Substitutions in a minibinder against a Megamonas funiformis glycosyltransferase family 8 protein

Target, the glycosyltransferase family 8 protein (possibly one domain of it): MFENAVKNKINLSGNNKKSDFHIAFGISKTFTYPVGVLITSILENNKDMKINFHIFVDDKIEDKELNRFKELVEFYDTDIIIYEIDNSEFLNLDDREFTIAAYYRFAIPYQLKDITDKYLYIDADMILIKNGGGKELC

Starting binder: HFSKEERKLITIVIAAIIALLREFEGITEEDYNRLESYRRKLANEDISEEEWERDLNEFQSYVREVIRRARRRRQ

Predicted starting complex, target first:
């Protein structure tokens, strides 16, 4: 289920520079703008580390939001990869107290296993800090 | 286990999250002040790794509580 949840990847990173830190988000598409604000704030206050941002979003990202992320990659020394999830397999997991987007974090390890063994996970409910390759579950 | 440089970055992320919560979730001033108190504790370079991780876990738990309360108020 989670290994094949990502149906499309959009790599906005145009270079092969290695990143110093990885941050991953599991979000519904309505959170793309707030996540963009969050990323901008991080980049404005971080001068020491190159960050790769991994955005796991349901549905197809709209061109307007995609262009905003492209502008961030052009303006800052950062990488952004967008992972578009087909959430049809998650609909039966929907708990009355959790959004479906909270389940997207379980797709992250399958996509990041060959990229990094350490990343910071962020969702609407909390900051999750992961050491050791994303095998930790909340 | 996070390096000193990684902890500094995470503190920047925490500050950005607090600002995001204030802008988009409509948290109370009391909740904002307490979240800022956690940010200051986590920015303290003199605390042990064990204490830092404990404080981070407490921050995470409090963020969840704050979000839950804010969303209930909007029902």
């Amino acid at each position: 289920m989670f290994e094949n949840a990502v149906k499309n990847k959009i790599n906005l990173s145009g270079n092969n520079k290695k990143s110093d830190f990885h941050i991953a988000f599991g979000i519904s598409k309505t959170f793309t703008y707030p996540v963009g604000v969050l990323i901008t704030s991080i980049l404005e206050n971080n001068k020491d580390m190159k960050i790769n941002f991994h955005i796991f979003v349901d549905d197809k990202i709209e061109d307007k939001e995609l262009n905003r992320f492209k502008e961030l990659v052009e303006f800052y020394d950062t990488d952004i990869i967008i992972y578009e999830i087909d959430n049809s397999e998650f609909l039966n997991l929907d708990d009355r107290e959790f959004t479906i987007a909270a389940y997207y974090r379980f797709a992250i390890p399958y996509q990041l296993k060959d990229i990094t063994d350490k990343y910071l996970y962020i969702d609407a409910d909390m900051i999750l800090i992961k050491n050791g390759g994303g095998k930790e579950l909340c | 286990h996070f390096s000193k440089e990684e902890r500094k970055l995470i503190t920047i992320v925490i500050a950005a999250i607090i600002a995001l919560l204030r802008e988009f979730e409509g948290i109370t001033e009391e909740d904002y002040n307490r979240l800022e108190s956690y940010r200051r504790k986590l920015a303290n370079e003199d605390i042990s790794e064990e204490e830092w991780e404990r404080d981070l876990n407490e921050f995470q738990s409090y963020v969840r509580e704050v979000i839950r309360r804010a969303r209930r108020r909007r029902q």

All structures and binding effects reported here were predicted, and none were measured.

1. For E to I at position 5, I to E at 14 and E to M at 23, predicted binding was far lower than for the starting binder, the first incumbent. In helix 1, E5 had grazed target M49, E23 had grazed target V37, and I14 had lacked a steady partner. The candidate could not be placed reliably on the target, and those sparse original contacts did not explain why.

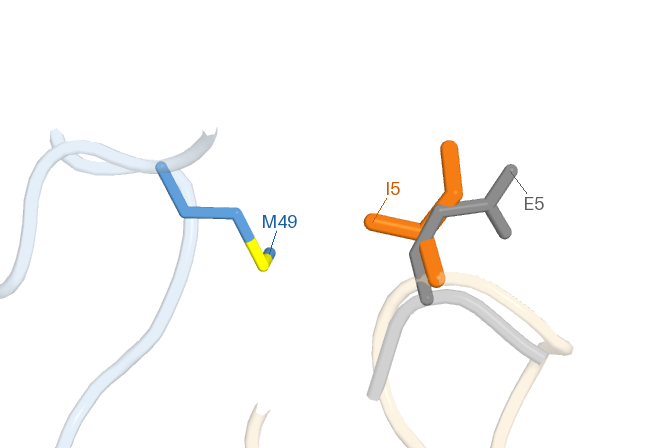
E to I at binder position 5 near target M49, with the old side chain gray, the new one orange and target residues blue. Dashes in these pictures mark polar contacts in a single prediction; the text follows the consensus of the predictions, so the two can differ.

2. With F to H at position 2, L to Y at 9 and R to M at 71, the modelled hold on the target loosened greatly. Loop residue F2 had rested against target K118, and R71 in helix 3 had brushed target D125. L9 in helix 1 had nestled among target F21, N46, M49 and I51. No dependable complex emerged. A large, hydroxyl-bearing ring may have fitted the leucine site poorly, although its effect was not isolated.

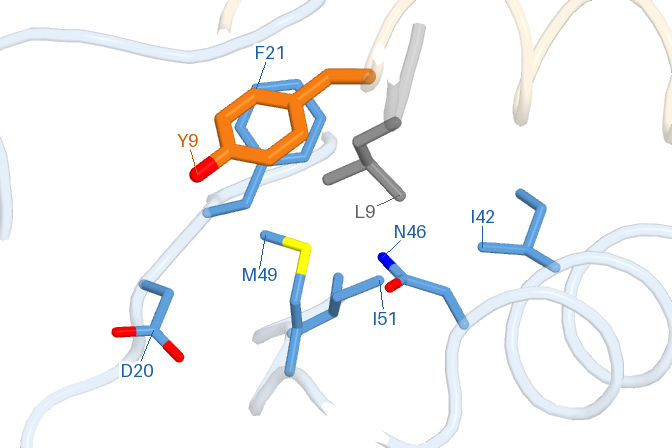
L to Y at binder position 9, with target F21, N46, M49 and I51.

3. When F to Y at position 2, I to K at 10 and F to H at 24 were introduced, predicted binding was severely weakened. The original side chains had leaned on target K118, F21 and Y33, respectively, and their replacements left the binding mode uncertain. All three added polarity, and a charged lysine beside the target's F21 ring was one plausible liability.

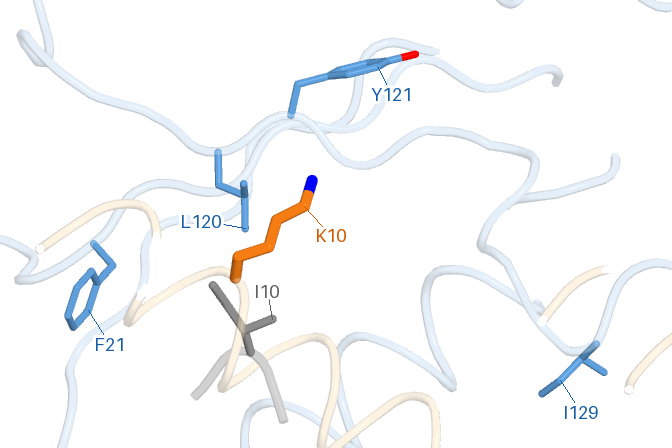
I to K at binder position 10, with target F21, L120, Y121 and I129.

4. Versus the incumbent, the candidate with V to S at position 13 and I to V at 67 was predicted to bind far worse. V13 in helix 1 had bridged target I42 and L120, whereas serine reached only I42. Position 67 in helix 3 went from no steady contact to grazing target D125. The likelier cost was a small polar residue on a hydrophobic patch, though the substitutions were not separated.

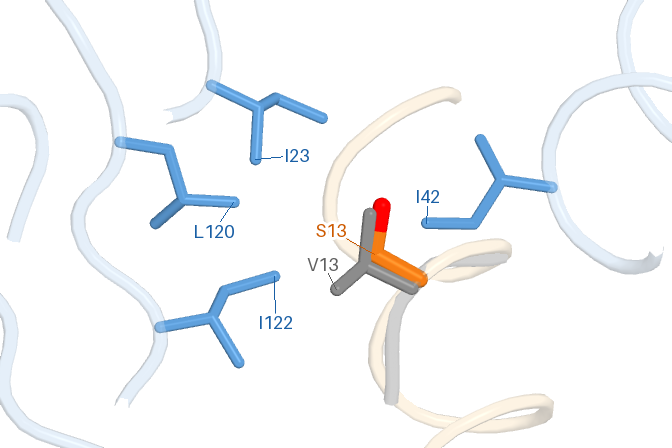
V to S at binder position 13, with target I23, I42, L120 and I122.

5. According to the prediction, the variant with F to L at position 2 and L to M at 56 bound about as well as the incumbent. L2 gave up target K118 and only skimmed target I129, while position 56 in helix 3 had no steady partner either way. Binder I17 also lost target L38. The original phenylalanine thus seemed dispensable, but the starting binder stayed the incumbent.

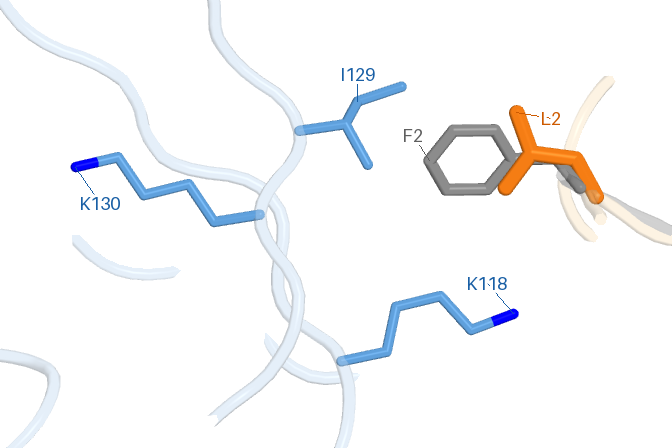
F to L at binder position 2, with target K118, I129 and K130.

6. For A to F at position 16 and L to I at 56, computed binding was much lower. A16 in helix 1 had lightly met target L38, S41 and I42. F16 pressed against target S41 and N45, while position 56 still had no partner. The binder shifted: V63 gained target M126, but R64 lost it, and I17 lost target L38 and I127. The ring had probably wedged the helix out of place.

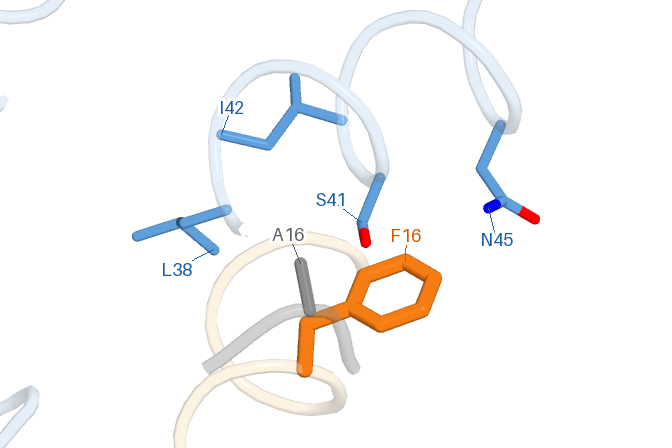
A to F at binder position 16, with target L38, S41, I42 and N45.

7. With L to F at position 9, L to V at 20 and Q to N at 60, the predicted hold loosened sharply. L9 had filled the site around target F21 and I51, L20 in helix 1 had met target L38, and Q60 in helix 3 had made no steady contact. No reliable arrangement was found. A ring may again have crowded position 9, or the shorter, less helix-friendly valine may have unsettled position 20.

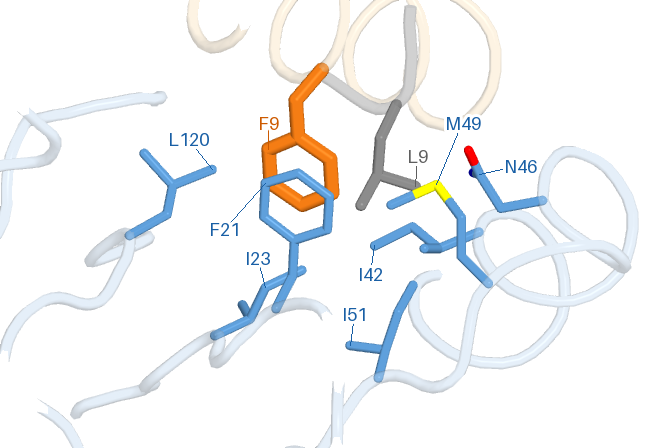
L to F at binder position 9, with target F21, I42, M49, I51 and L120.

8. When F to R at position 2, E to R at 6 and L to V at 20 were introduced, modelled binding was greatly weakened. E6 in helix 1 had lain against target F21 and formed a salt bridge with target K118, which F2 also touched. The candidate's placement was unresolved. Two arginines near that lysine plausibly replaced attraction with repulsion, although V20, shared with the previous candidate, could have contributed.

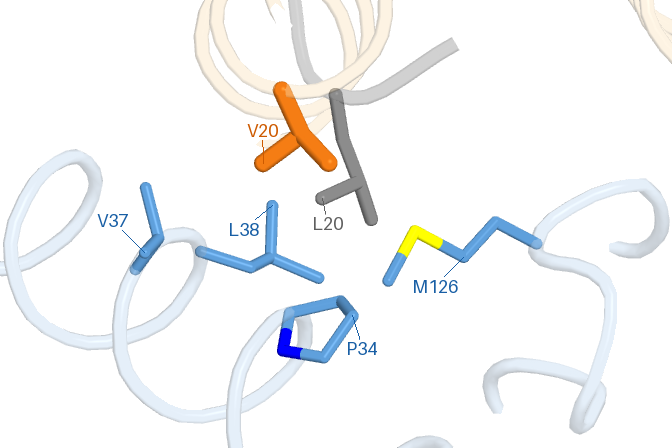
L to V at binder position 20, with target P34, V37, L38 and M126.

9. Versus the incumbent, the candidate with F to W at position 2 and E to M at 53 was predicted to bind better. Where F2 had met only target K118, W2 spread across target F21, K118, L120 and N131. Position 53 in helix 3 had no steady contact before or after, so the broad indole was the likelier source of the gain. Both substitutions were carried forward.

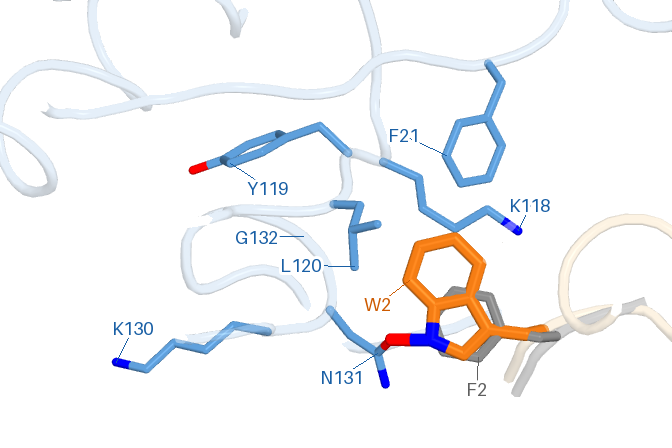
F to W at binder position 2, with target F21, K118, L120 and N131.

10. According to the prediction, the variant with I to L at position 17 and R to Q at 74 bound better than the incumbent. L17 in helix 1 kept target L38, and Q74 in helix 3 came within light reach of target I129 and N131, where arginine had made no steady contact. Elsewhere, binder L21, F24 and I27 all gained target L128. That new hydrophobic cluster may have explained the improvement, though neither substitution could be credited alone. Both were kept.

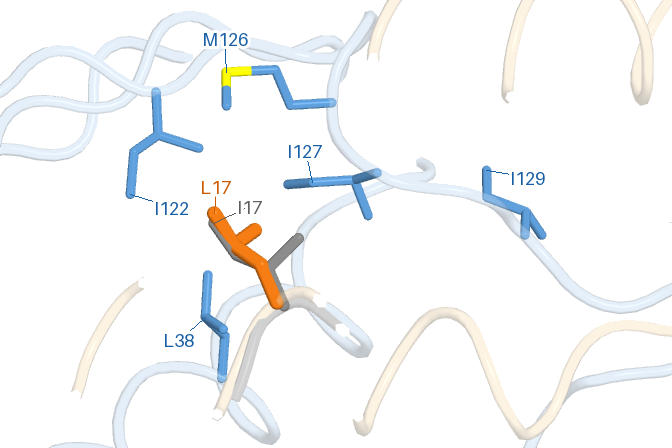
I to L at binder position 17, with target L38, M126, I127 and I129.

11. For I to L at position 27 and I to F at 67, predicted binding was lower. Loop position 27 lost target L128. F67 covered the same target stretch, D125 through L128, that I67 had by then come to occupy. However, binder W2 lost target Y119, R64 lost target M126, and R71 lost its hydrogen bond to the target's A124 backbone. The ring may have displaced its neighbors without adding a partner.

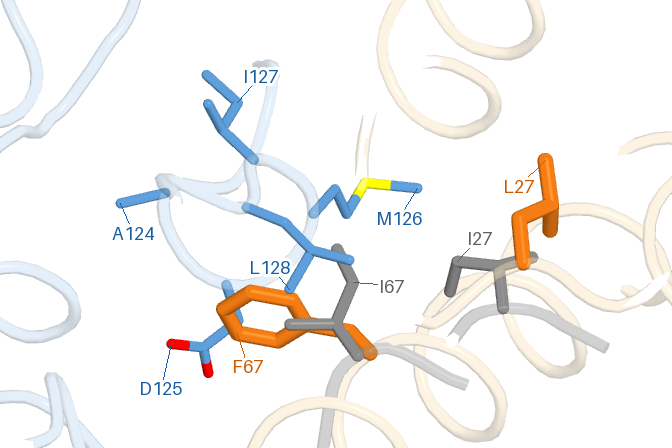
I to F at binder position 67 and I to L at 27, with target A124 through L128.

12. With I to T at position 27 and I to M at 67, the computed hold loosened. T27 lost target L128, as did binder L21. M67 retained target I127 and L128 but gave up D125 and M126. Isoleucine's compact, branched shape may have suited this stretch better than a flexible chain, but position 27 had again changed alongside it.

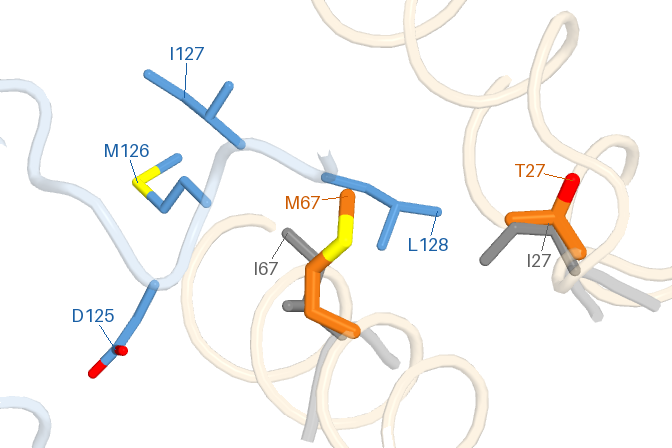
I to M at binder position 67 and I to T at 27, with target D125 through L128.

13. When E to K at position 5, I to V at 14 and Q to S at 60 were introduced, predicted binding improved. K5 settled against target M49, which glutamate had only grazed, perhaps by using its longer hydrocarbon stem. V14 had no steady partner, and S60 brushed only target M126, where glutamine had also brushed Y121. Binder R64 gained a salt bridge with target D125. I67 lost D125 and I27 lost target L128, so neither contact appeared essential. All three substitutions entered the incumbent, with their shares of the gain unresolved.

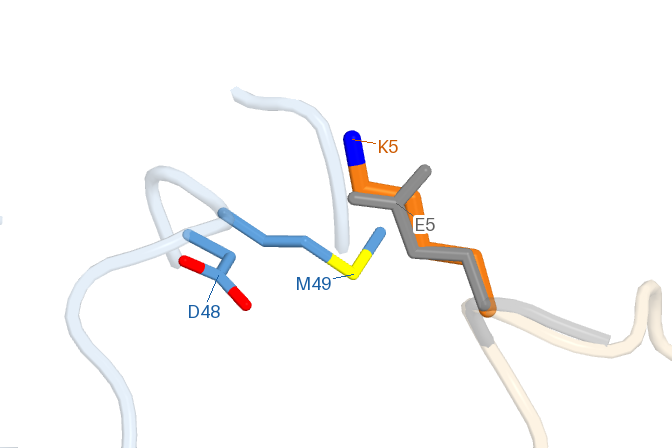
E to K at binder position 5, with target D48 and M49.

14. Versus the incumbent, the candidate with K to E at position 5, L to F at 17 and L to Q at 20 was predicted to bind far worse. E5 again only grazed target M49, and F17 kept target L38. Position 20 exchanged hydrophobic contact with target V37 for a hydrogen bond to the target's P34 backbone. Binder R64 lost target D125, salt bridge included, and I67 lost target I127. The new hydrogen bond apparently did not make up for these losses.

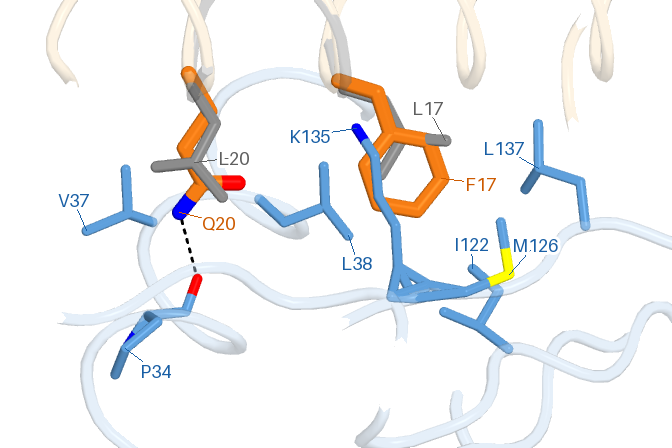
L to F at binder position 17 and L to Q at 20, with target P34, V37 and L38.

15. According to the prediction, the variant with W to F at position 2 and V to G at 63 bound worse than the incumbent. F2 kept target F21 and K118 but missed Y119, and G63 in helix 3 lost target M126. Binder I67 regained target D125, while F24 lost target L128 and K130, and A70 lost L128. Both substitutions removed hydrophobic surface, and glycine may also have destabilized the helix.

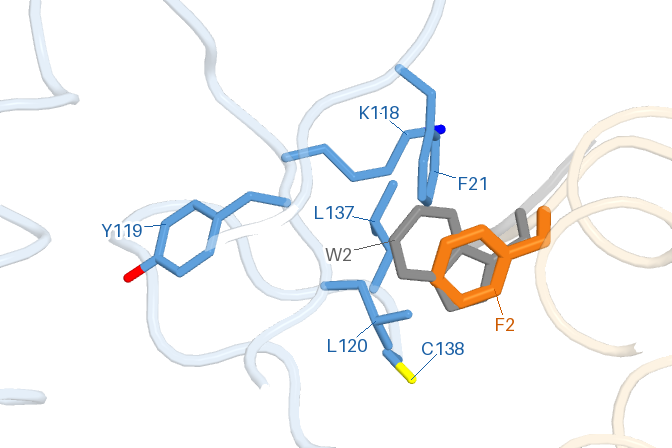
W to F at binder position 2, with target F21, K118, Y119 and L120.

16. For W to Y at position 2, V to M at 13 and F to W at 59, modelled binding was far lower. Y2 kept target F21 and K118 but lost Y119. M13 added target I122 to I42 and L120, and W59 in helix 3 pressed on target M126, which phenylalanine had only skimmed. Meanwhile binder V63 lost M126, and R64 lost its packing and salt bridge with target D125. The larger side chains may have won contacts at the expense of a better overall fit.

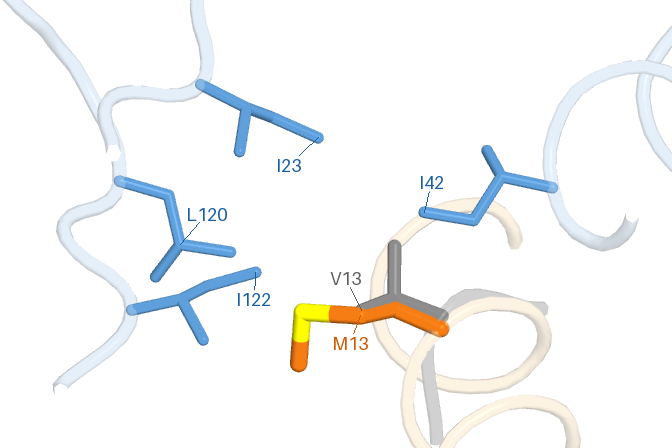
V to M at binder position 13, with target I23, I42, L120 and I122.

Candidate 13 was the best overall and was predicted to bind far better than the starting binder, with a confidently modelled interface. It carried W2, K5, V14, L17, M53, S60 and Q74.

Final binder: HWSKKERKLITIVVAALIALLREFEGITEEDYNRLESYRRKLANEDISEEEWMRDLNEFSSYVREVIRRARRRQQ

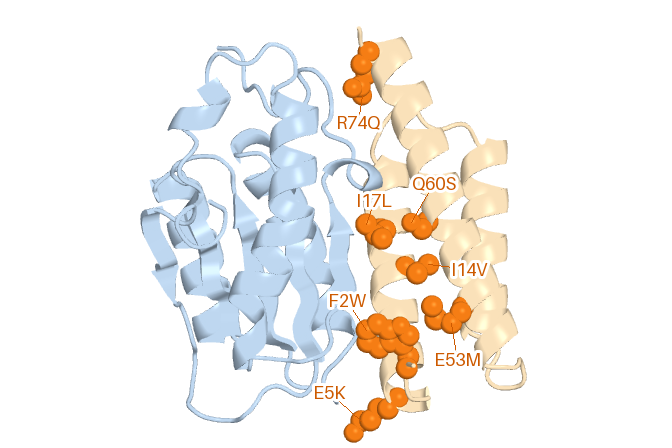
The final complex, with the target pale blue, the binder pale orange and side chains that differ from the start as orange spheres.

The predictions favored a closely fitted, mostly aliphatic face on helix 1. Binder L9 and I10 met target F21, I12 met target N45 and N46, V13 met target I42 and L120, and L17 and L20 met target L38 and V37. At the N-terminal end, they favored a broad tryptophan at position 2 over target F21, K118 and Y119, acidic E6 paired with target K118, and K5 along target M49.

Around target D123 through L128, the predictions favored hydrophobic cover flanked by positive charge. Binder V63 and I67 covered target M126, while L21, F24, I67 and A70 surrounded target L128. Binder R64 and R71 formed salt bridges with target D125, with R64 also reaching D123 and R71 hydrogen bonding to the A124 and I127 backbone.

Judged from combined substitutions only, the predictions argued against rings at binder positions 9, 16, 17 and 67, polar residues at 10, 13 and 20, extra bulk at 13 or 59, glycine at 63, and positive charge facing target K118.